The antibody in this series covers a patch of the pyocin activator protein PrtN, from Gammaproteobacteria, where a proline-containing loop lies beside a helix. Both offer nonpolar side chains, with charged and polar groups scattered among them.

Target sequence: MMTVPFANSSIASLISVKFNHAPLISVVDIAVEYLGLTPSTAKRKARNNELPFPVFRLSDSQKAPWLVTFEHFVEYVERVASMSHNDWICMQC

Starting antibody Fv: VH: EVTLKESGPALVKPTQTLTLTCTFSGFSLATEKVIAGWIRQPPGKALEWLANIIGEDNKFYNPSLKNRLTISKDTSKNQVVLTMTNMDPVDTATYYCARENLFSFDVWGQGTMVTVSS VL: DIQMTQSPSSLSASVGDRVTITCLASEDIRAFLAWYQQKPGKAPKLLIYAASFLQSGVPSRFSGSGSGTDYTLTISSLQPEDFATYYCQQGVFFPFTFGGGTKVEIK

Computed backbone of the complex, before any changes:
């Protein structure tokens, strides 16, 4: 089993561990867990380009999941964290 | 010190395409990540957000103006460009470019008034 | 779209007065709220970001508070240079939206 090399306080490292080092992350999962949205609201905002990070689907199917790259989601999280005190930065350390 | 300045035509005829340019001074778009946006204000009315650009290709537009707006960066000229098609008299406004930081616009250009009239 | 409703639309006050302006969002904006001051013929100037943090160079008589859908801008002791129109703006979801503005007149 591969150990996580990022045991420090970096938000990017913690997010990478959280999503099992995936380069693409489910928008619905993020929205429900971190943005306080229902799955249906998350899908509507993704479709209407209302989310605060770039989203896309890998196919034209209405059933294809909405996705965000790990890099774009980390950039958004770091921007949100910089809006407040340092105690926001590592709530899961 | 970072400053922004809008440039473009003061008068546009209905149906024409408006092109506005925002020139950045005090840093380089080629080497620095910046989020730039455009906001307009019709005379005596509230502010309306138009578009943001993050990096080269991450672009966000007000859906009320869907398909009329294009935002881009020209890093060689240190500029952000807004194009708005099919202009109408209701689009008469002062147009501002601004830097977005922390989901707020912390640096604004002085604005350029655009009148859409026959 | 998130609607931002400001009240009052205008007010008159004397120098030294405490002035409070409110901004109501149509849904929870999680403190992603900015306040701007705009003087006639000038661009807006950022006063407050993230609901309560004072922008650099802004006098300490300006303060912001609130959470959820309800936010306020307070000027603790109004000065003659505070004659302006004030706008709130949400930055939680696109499109970013602004309130209708509050015009503050000095008696």
């Amino acid at each position: 089993m591969m150990t996580v090399p990022f045991a420090n306080s970096s938000i990017a490292s913690l997010i990478s561990v959280k999503f099992n080092h995936a380069p693409l992350i489910s928008v619905v999962d993020i929205a429900v867990e971190y943005l306080g949205l229902t799955p249906s609201t998350a899908k509507r905002k993704a479709r209407n380009n209302e989310l605060p990070f770039p989203v896309f689907r890998l196919s034209d199917s209405q059933k294809a999941p909405w996705l965000v790259t790990f890099e774009h989601f980390v950039e958004y999280v770091e921007r949100v964290a910089s809006m407040s005190h340092n105690d926001w930065i590592c709530m899961q350390c | 010190e970072v400053t922004l300045k809008e440039s473009g035509p003061a008068l546009v005829k209905p149906t024409q395409t408006l092109t506005l340019t925002c020139t950045f001074s005090g840093f380089s778009l080629a080497t620095e990540k910046v989020i730039a946006g455009w906001i307009r204000q019709p005379p005596g009315k509230a502010l309306e957000w138009l578009a943001n650009i993050i990096g080269e290709d991450n672009k966000f537009y007000n859906p009320s103006l869907k398909n009329r707006l294009t935002i881009s960066k020209d890093t060689s000229k240190n500029q952000v460009v807004l194009t708005m098609t099919n202009m109408d008299p209701v689009d008469t406004a002062t147009y501002y470019c601004a830097r977005e930081n922390l989901f707020s616009f912390d640096v604004w250009g002085q604005g350029t008034m655009v009148t859409v009239s026959s | 779209d998130i609607q931002m409703t400001q009240s009052p639309s205008s007010l008159s006050a004397s120098v030294g007065d405490r002035v409070t302006i409110t901004c109501l969002a149509s849904e929870d904006i999680r403190a992603f709220l900015a306040w701007y001051q705009q003087k006639p013929g000038k661009a807006p100037k950022l006063l407050i970001y993230a609901a309560s943090f004072l922008q650099s160079g802004v006098p300490s008589r300006f303060s912001g508070s609130g959470s959820g859908t309800d936010y306020t801008l307070t000027i603790s002791s109004l000065q003659p240079e505070d004659f302006a129109t004030y706008y709130c703006q949400q930055g939680v979801f696109f499109p970013f939206t602004f309130g209708g503005g509050t015009k503050v007149e000095i008696k």

Heavy and light chain residues carry the prefixes H: and L:, target residues have none, and numbering runs sequentially along each chain. The loop includes N49 to P54, and the helical face runs from H72 to M83. All structures and shifts in binding are computational predictions, unconfirmed by measurement. Each trial is built on, and compared with, the best design so far.

## Trial 1: L:R30->D/L:F94->H

L:R30 grazes L35 and Y76, while L:F94 rests against E50 and P52 and shares a backbone hydrogen bond with E50. What do aspartate and histidine do here?

Result: The pair is predicted to impair binding severely, and no reliable complex emerges. The charge reversal, the more polar ring or both could be responsible.

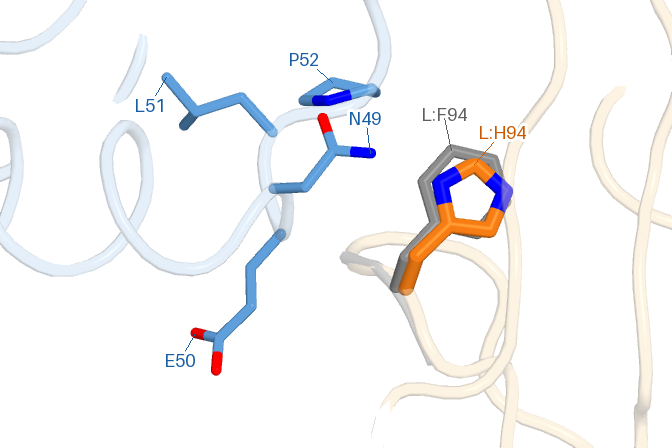
L:F94->H overlaid on the earlier pose near E50 and P52, with the old side chain gray, the new one orange and target residues blue. The close-ups each come from a single predicted structure, whose polar contacts are dashed; some don't hold up in repeat predictions, and the text doesn't count them.

## Trial 2: H:F103->Y

H:F103 nestles among Y76, R79, V80 and M83. How does an added hydroxyl fare?

Result: It is expected to hurt badly, leaving the antibody's placement uncertain. This largely nonpolar site may offer the hydroxyl neither room nor a partner.

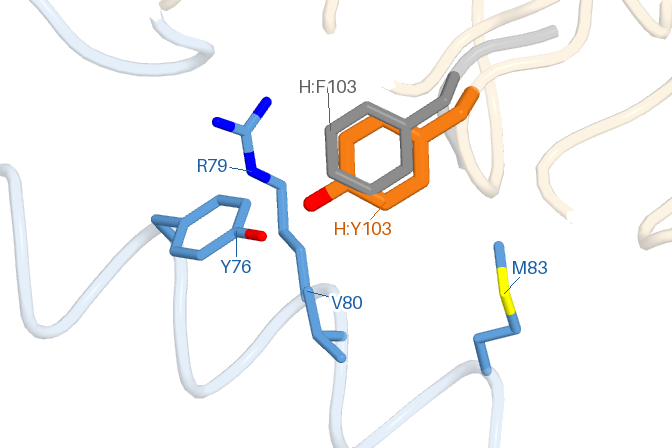
H:F103->Y among Y76, R79, V80 and M83.

## Trial 3: H:E100->D/L:F94->Y

H:E100 forms a salt bridge with R79, and L:F94 lies against E50 and P52. What if the acid shortens and the ring gains a hydroxyl?

Result: The variant greatly underperforms in silico, with no dependable binding geometry. Aspartate may fall short of R79, though this trial cannot separate the changes.

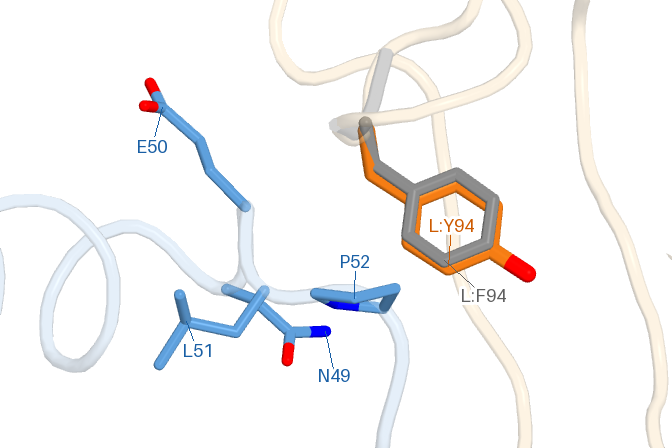
L:F94->Y overlaid on the earlier pose, beside E50 and P52.

## Trial 4: H:F60->I/L:F53->G

H:F60 contacts N49, F53 and P54 in the target loop, and L:F53 just reaches M83. What happens when both rings are replaced?

Result: A much weaker binder is expected, and its position is unresolved. Lost aromatic surface is a plausible cause, as is extra flexibility from glycine.

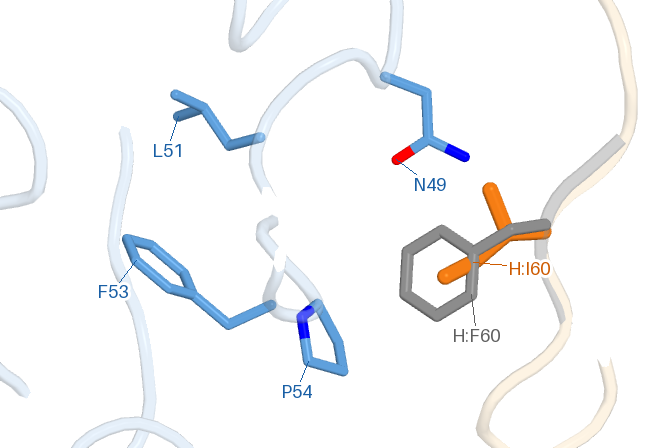
H:F60->I overlaid on the earlier pose, near N49, F53 and P54.

## Trial 5: L:A50->L/L:F94->I

L:A50 touches M83, and L:F94 meets E50 and P52. Do branched aliphatic side chains suit these spots?

Result: Together they are predicted to be very harmful, and no convincing fit appears. Leucine might crowd M83, or isoleucine might cover P52 less well than a flat ring.

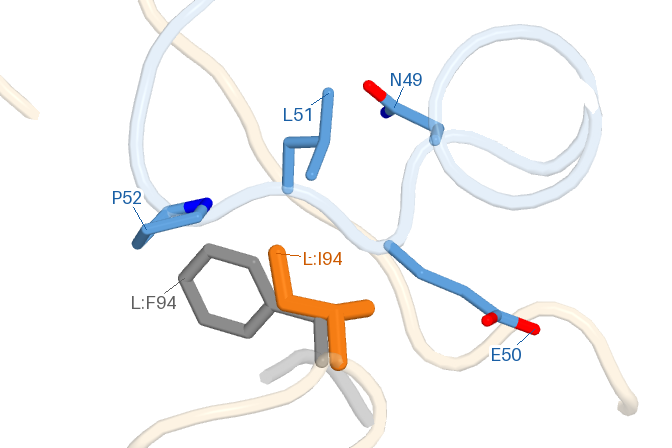
L:F94->I overlaid on the earlier pose, next to E50 and P52.

## Trial 6: H:I54->W/L:F94->Y

H:I54 only brushes R79, while L:F94 sits against E50 and P52. What comes of tryptophan and tyrosine?

Result: This pair is predicted to improve binding, and both changes carry forward. H:W54 lies against the target's F53 and P54, L:Y94 keeps the old contacts, and H:K59 gains a backbone hydrogen bond to N49. The broad indole probably covers the nonpolar loop better, although neither change is tested alone. Tyrosine's acceptance here also points to H:E100->D as the likelier problem in trial 3.

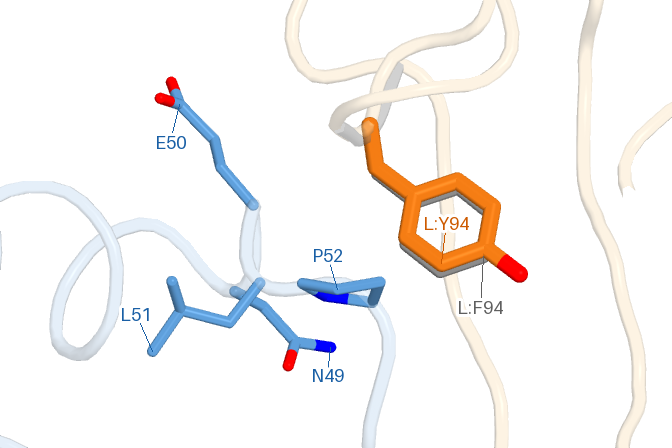
L:F94->Y beside N49, E50, L51 and P52.

## Trial 7: H:I35->P/H:N58->P

H:I35 now skims R79, while H:N58 touches P54 and hydrogen bonds to H72. How do prolines fare?

Result: They are expected to hurt greatly, and the complex cannot be modelled with confidence. Proline lacks asparagine's amide side chain and may distort the backbone at either site.

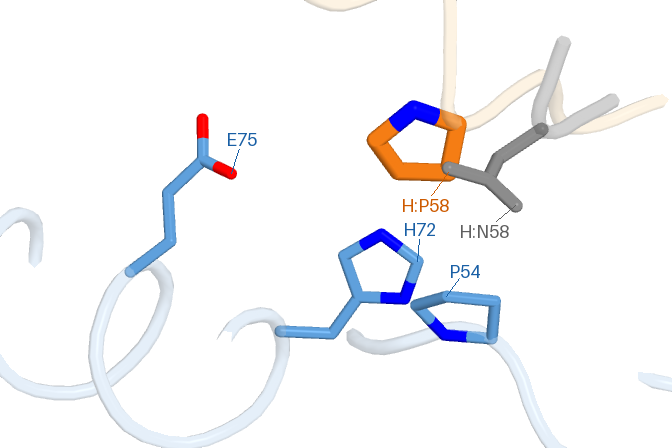
H:N58->P near P54, H72 and E75.

## Trial 8: H:E56->D

H:E56 makes no lasting contact with the target. Does shortening it by one carbon matter?

Result: The variant outperforms in silico and becomes the best design so far. H:D56 hydrogen bonds to H72, perhaps because the shorter side chain holds its carboxylate in a more suitable place. Meanwhile, H:N58 loses its bond to H72, the salt bridge from H:K33 to E75 disappears, and H:L102 trades M83 for R79.

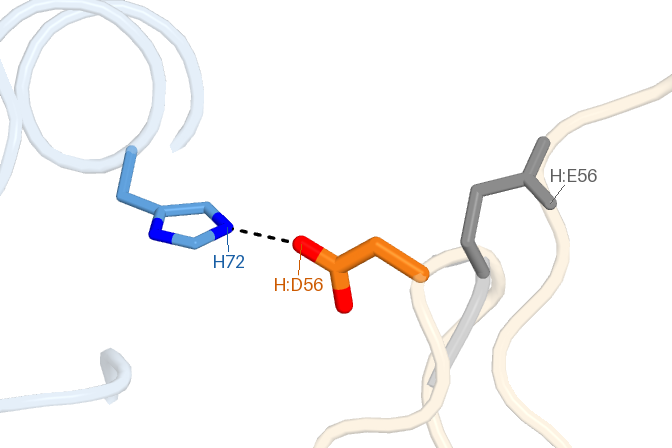
H:E56->D beside H72.

## Trial 9: L:F53->N/L:F96->W

L:F53 now leans on M83, while L:F96 has no consistent target contact. What do an amide and a larger ring bring?

Result: The changes are expected to help, and both are kept. L:N53 hydrogen bonds to the backbone of M83, and H:L102 regains its contact with that residue. L:W96 still has no steady partner on the target. The new bond may explain the gain, but an indirect effect of tryptophan is also possible.

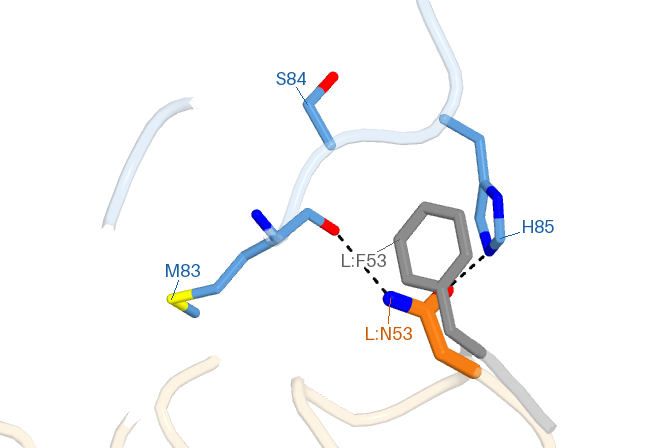
L:F53->N near M83, S84 and H85.

## Trial 10: L:Y94->N

L:Y94 covers E50 and P52 and bonds to E50 backbone to backbone. What does a small polar side chain do here?

Result: It is predicted to impair binding sharply, with no trustworthy placement. Asparagine has the same backbone groups, so the ring's packing is probably what matters.

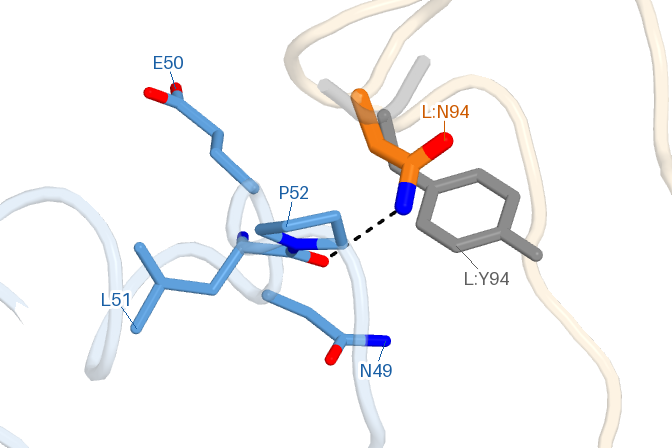
L:Y94->N beside E50 and P52.

## Trial 11: H:F60->I/H:F103->N

H:F60 touches N49 and P54, and H:F103 meets Y76, R79, V80 and M83. How do isoleucine and asparagine compare?

Result: This is expected to be a far weaker binder, lacking a clear bound arrangement. Packing probably suffers at both loop and helix.

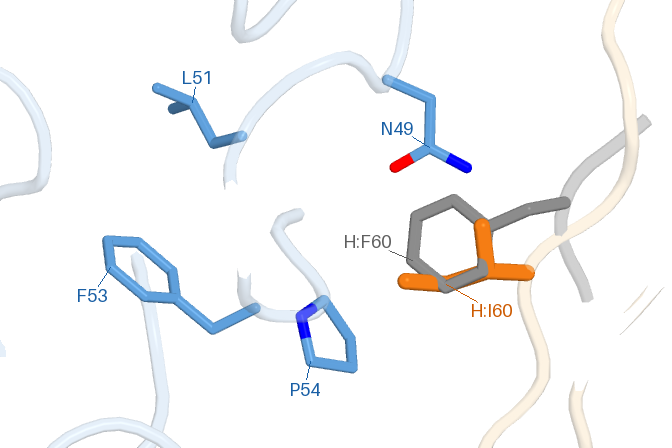
H:F60->I near N49, F53 and P54.

## Trial 12: H:D56->Y/L:Y94->R

H:D56 bonds to H72, and L:Y94 lies along E50 and P52. What follows from a ring near the histidine and a positive charge near the glutamate?

Result: The combination underperforms heavily in silico and finds no settled orientation. Any attraction to E50 apparently fails to make up for removing the aspartate, the original ring or both.

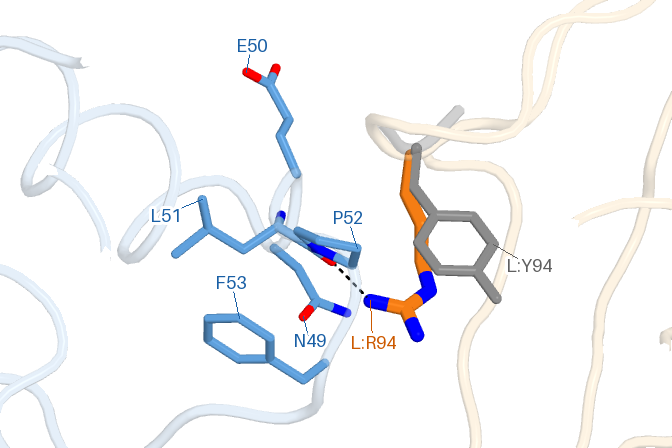
L:Y94->R near E50, P52 and F53.

## Trial 13: H:W54->L/H:E100->D

H:W54 spans P52, F53 and P54, while H:E100 pairs with R79. What if both shrink but stay nonpolar and acidic, respectively?

Result: The pair is predicted to be highly harmful, and the binding geometry is uncertain. Either side chain may now be too short for its partners.

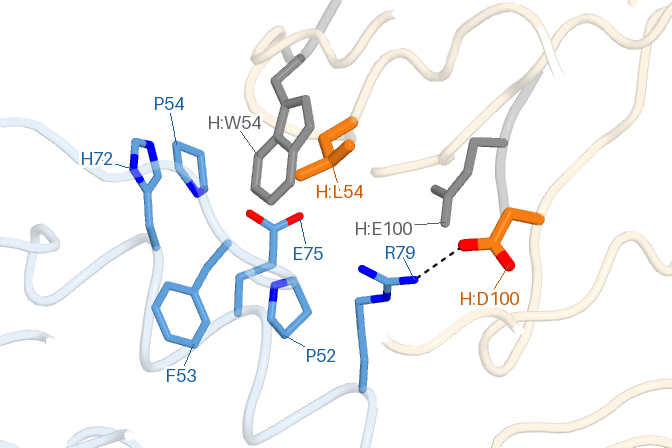
H:W54->L/H:E100->D with P52, F53, P54 and R79.

## Trial 14: H:F60->Y/L:F93->Y

H:F60 meets N49 and P54, and L:F93 sits among L37, K45, E50, L51 and P52. What does a hydroxyl on each ring do?

Result: The changes are expected to hurt considerably. H:Y60 loses P54, and L:Y93 loses L37 and E50. H:W54 also parts from F53, and L:Y94 from P52, suggesting that one or both hydroxyls disturb the fit along the loop.

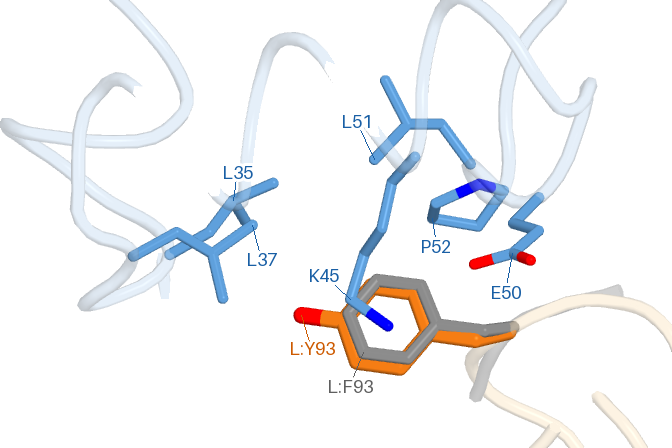
L:F93->Y among L37, K45, E50, L51 and P52.

## Trial 15: H:F103->G

H:F103 fills the space by Y76, R79, V80 and M83. What happens without its side chain?

Result: Removing it is predicted to impair binding greatly. Glycine only grazes R79. Elsewhere, L:R30 gains contact with L35, L:F32 with Y76 and L:V92 with P52, while H:W54 loses P52, H:L102 loses M83 and L:F93 loses L37. The rearrangement seemingly cannot replace the ring.

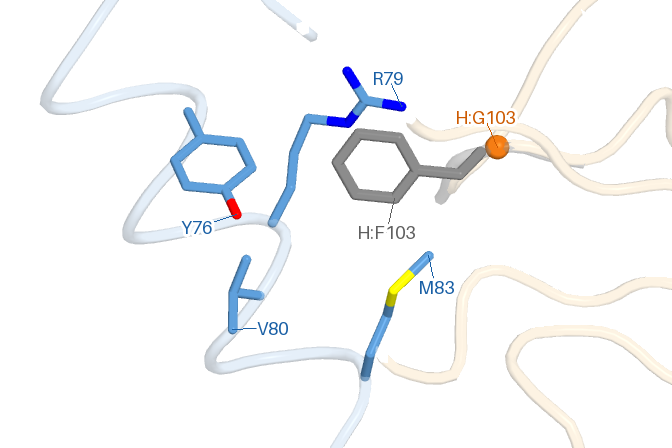
H:F103->G among Y76, R79, V80 and M83.

## Trial 16: H:F60->Y/H:E100->R

H:F60 rests on N49 and P54, and H:E100 bridges to R79. How does a hydroxyl combine with a charge reversal?

Result: A far weaker binder is expected, with no credible complex. Repulsion from R79 is a likely contributor, and the tyrosine may add to it.

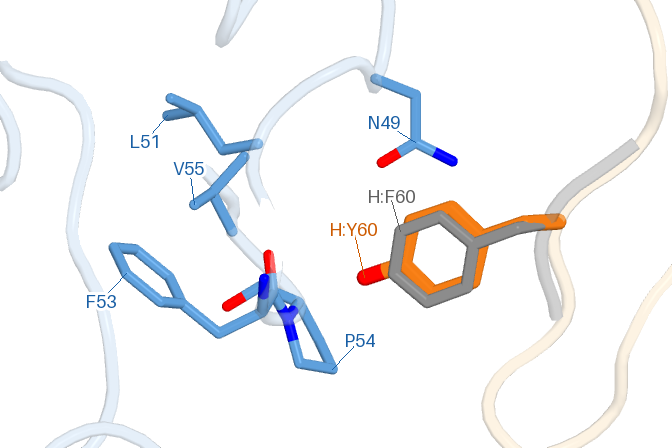
H:F60->Y overlaid on the earlier pose, near N49, F53 and P54.

## Trial 17: H:E100->W/L:N53->H

H:E100 pairs with R79, and L:N53 bonds to the M83 backbone. Do rings suit these polar contacts?

Result: The variant underperforms by a wide margin in silico, and its placement is unclear. Tryptophan cannot form the salt bridge, and histidine may miss the backbone bond.

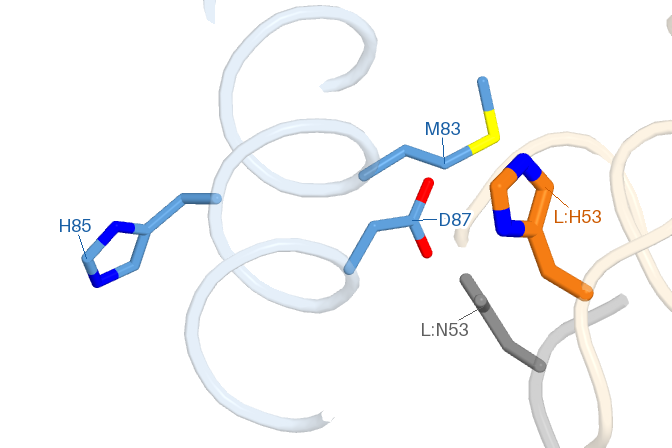
L:N53->H near M83, H85 and D87.

## Trial 18: H:F60->T

H:F60 lies against N49 and P54. How does a small, branched threonine fare?

Result: This single change is predicted to be very harmful. Threonine retains only a faint touch on N49, and H:W54 loses P52. The ring probably both covers the loop and supports nearby packing.

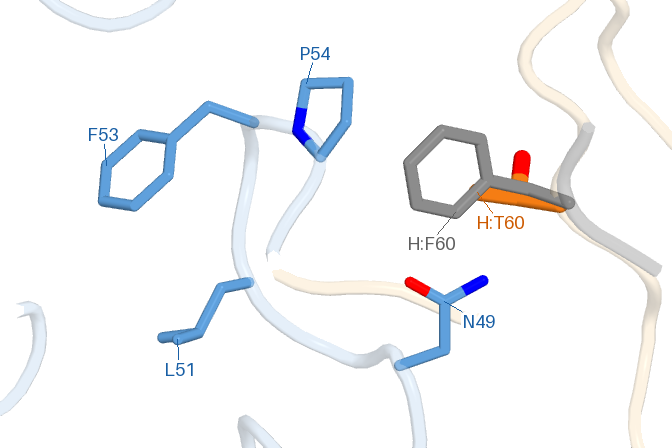
H:F60->T near N49, F53 and P54.

## The best design overall

The design from trial 9 finishes on top and is predicted to bind far better than the start, with a confidently modelled interface. It carries H:I54->W/H:E56->D/L:F53->N/L:F94->Y/L:F96->W.

Its sequence: VH: EVTLKESGPALVKPTQTLTLTCTFSGFSLATEKVIAGWIRQPPGKALEWLANIWGDDNKFYNPSLKNRLTISKDTSKNQVVLTMTNMDPVDTATYYCARENLFSFDVWGQGTMVTVSS VL: DIQMTQSPSSLSASVGDRVTITCLASEDIRAFLAWYQQKPGKAPKLLIYAASNLQSGVPSRFSGSGSGTDYTLTISSLQPEDFATYYCQQGVFYPWTFGGGTKVEIK

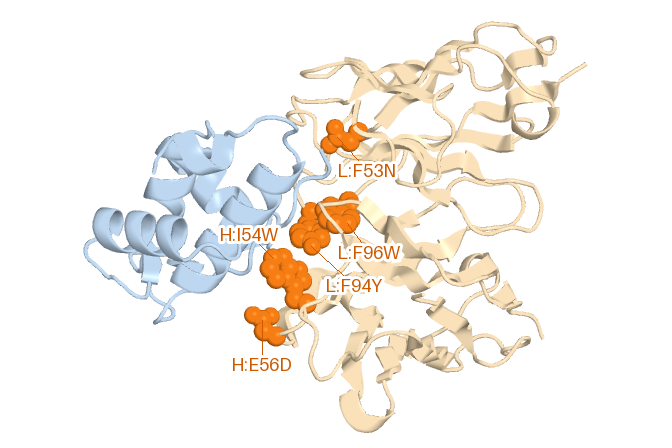
The whole final complex, with the target pale blue, the antibody pale orange and side chains that differ from the start as orange spheres.

## What PrtN wants from a binder

The predictions favor aromatic rings on both loop and helix. Single changes make the clearest case for H:F103 against Y76, R79, V80 and M83, for H:F60 against N49 and P54, and for tyrosine at L:94 against E50 and P52, where phenylalanine makes the same contacts. H:W54 and L:F93 extend the coverage of the loop, though their evidence comes from paired changes.

Around these rings, the favored polar groups have a particular reach: aspartate at H:56 for H72 and, judging from paired changes, glutamate at H:100 for R79 and asparagine at L:53 for the M83 backbone.

The predictions argue against shrinking the central rings, disturbing the R79 salt bridge, or placing prolines at H:35 and H:58 together. Even swapping phenylalanine for tyrosine depends on the site: it is accepted at L:94 but strongly disfavored at H:103, and at H:60 and L:93 in combination.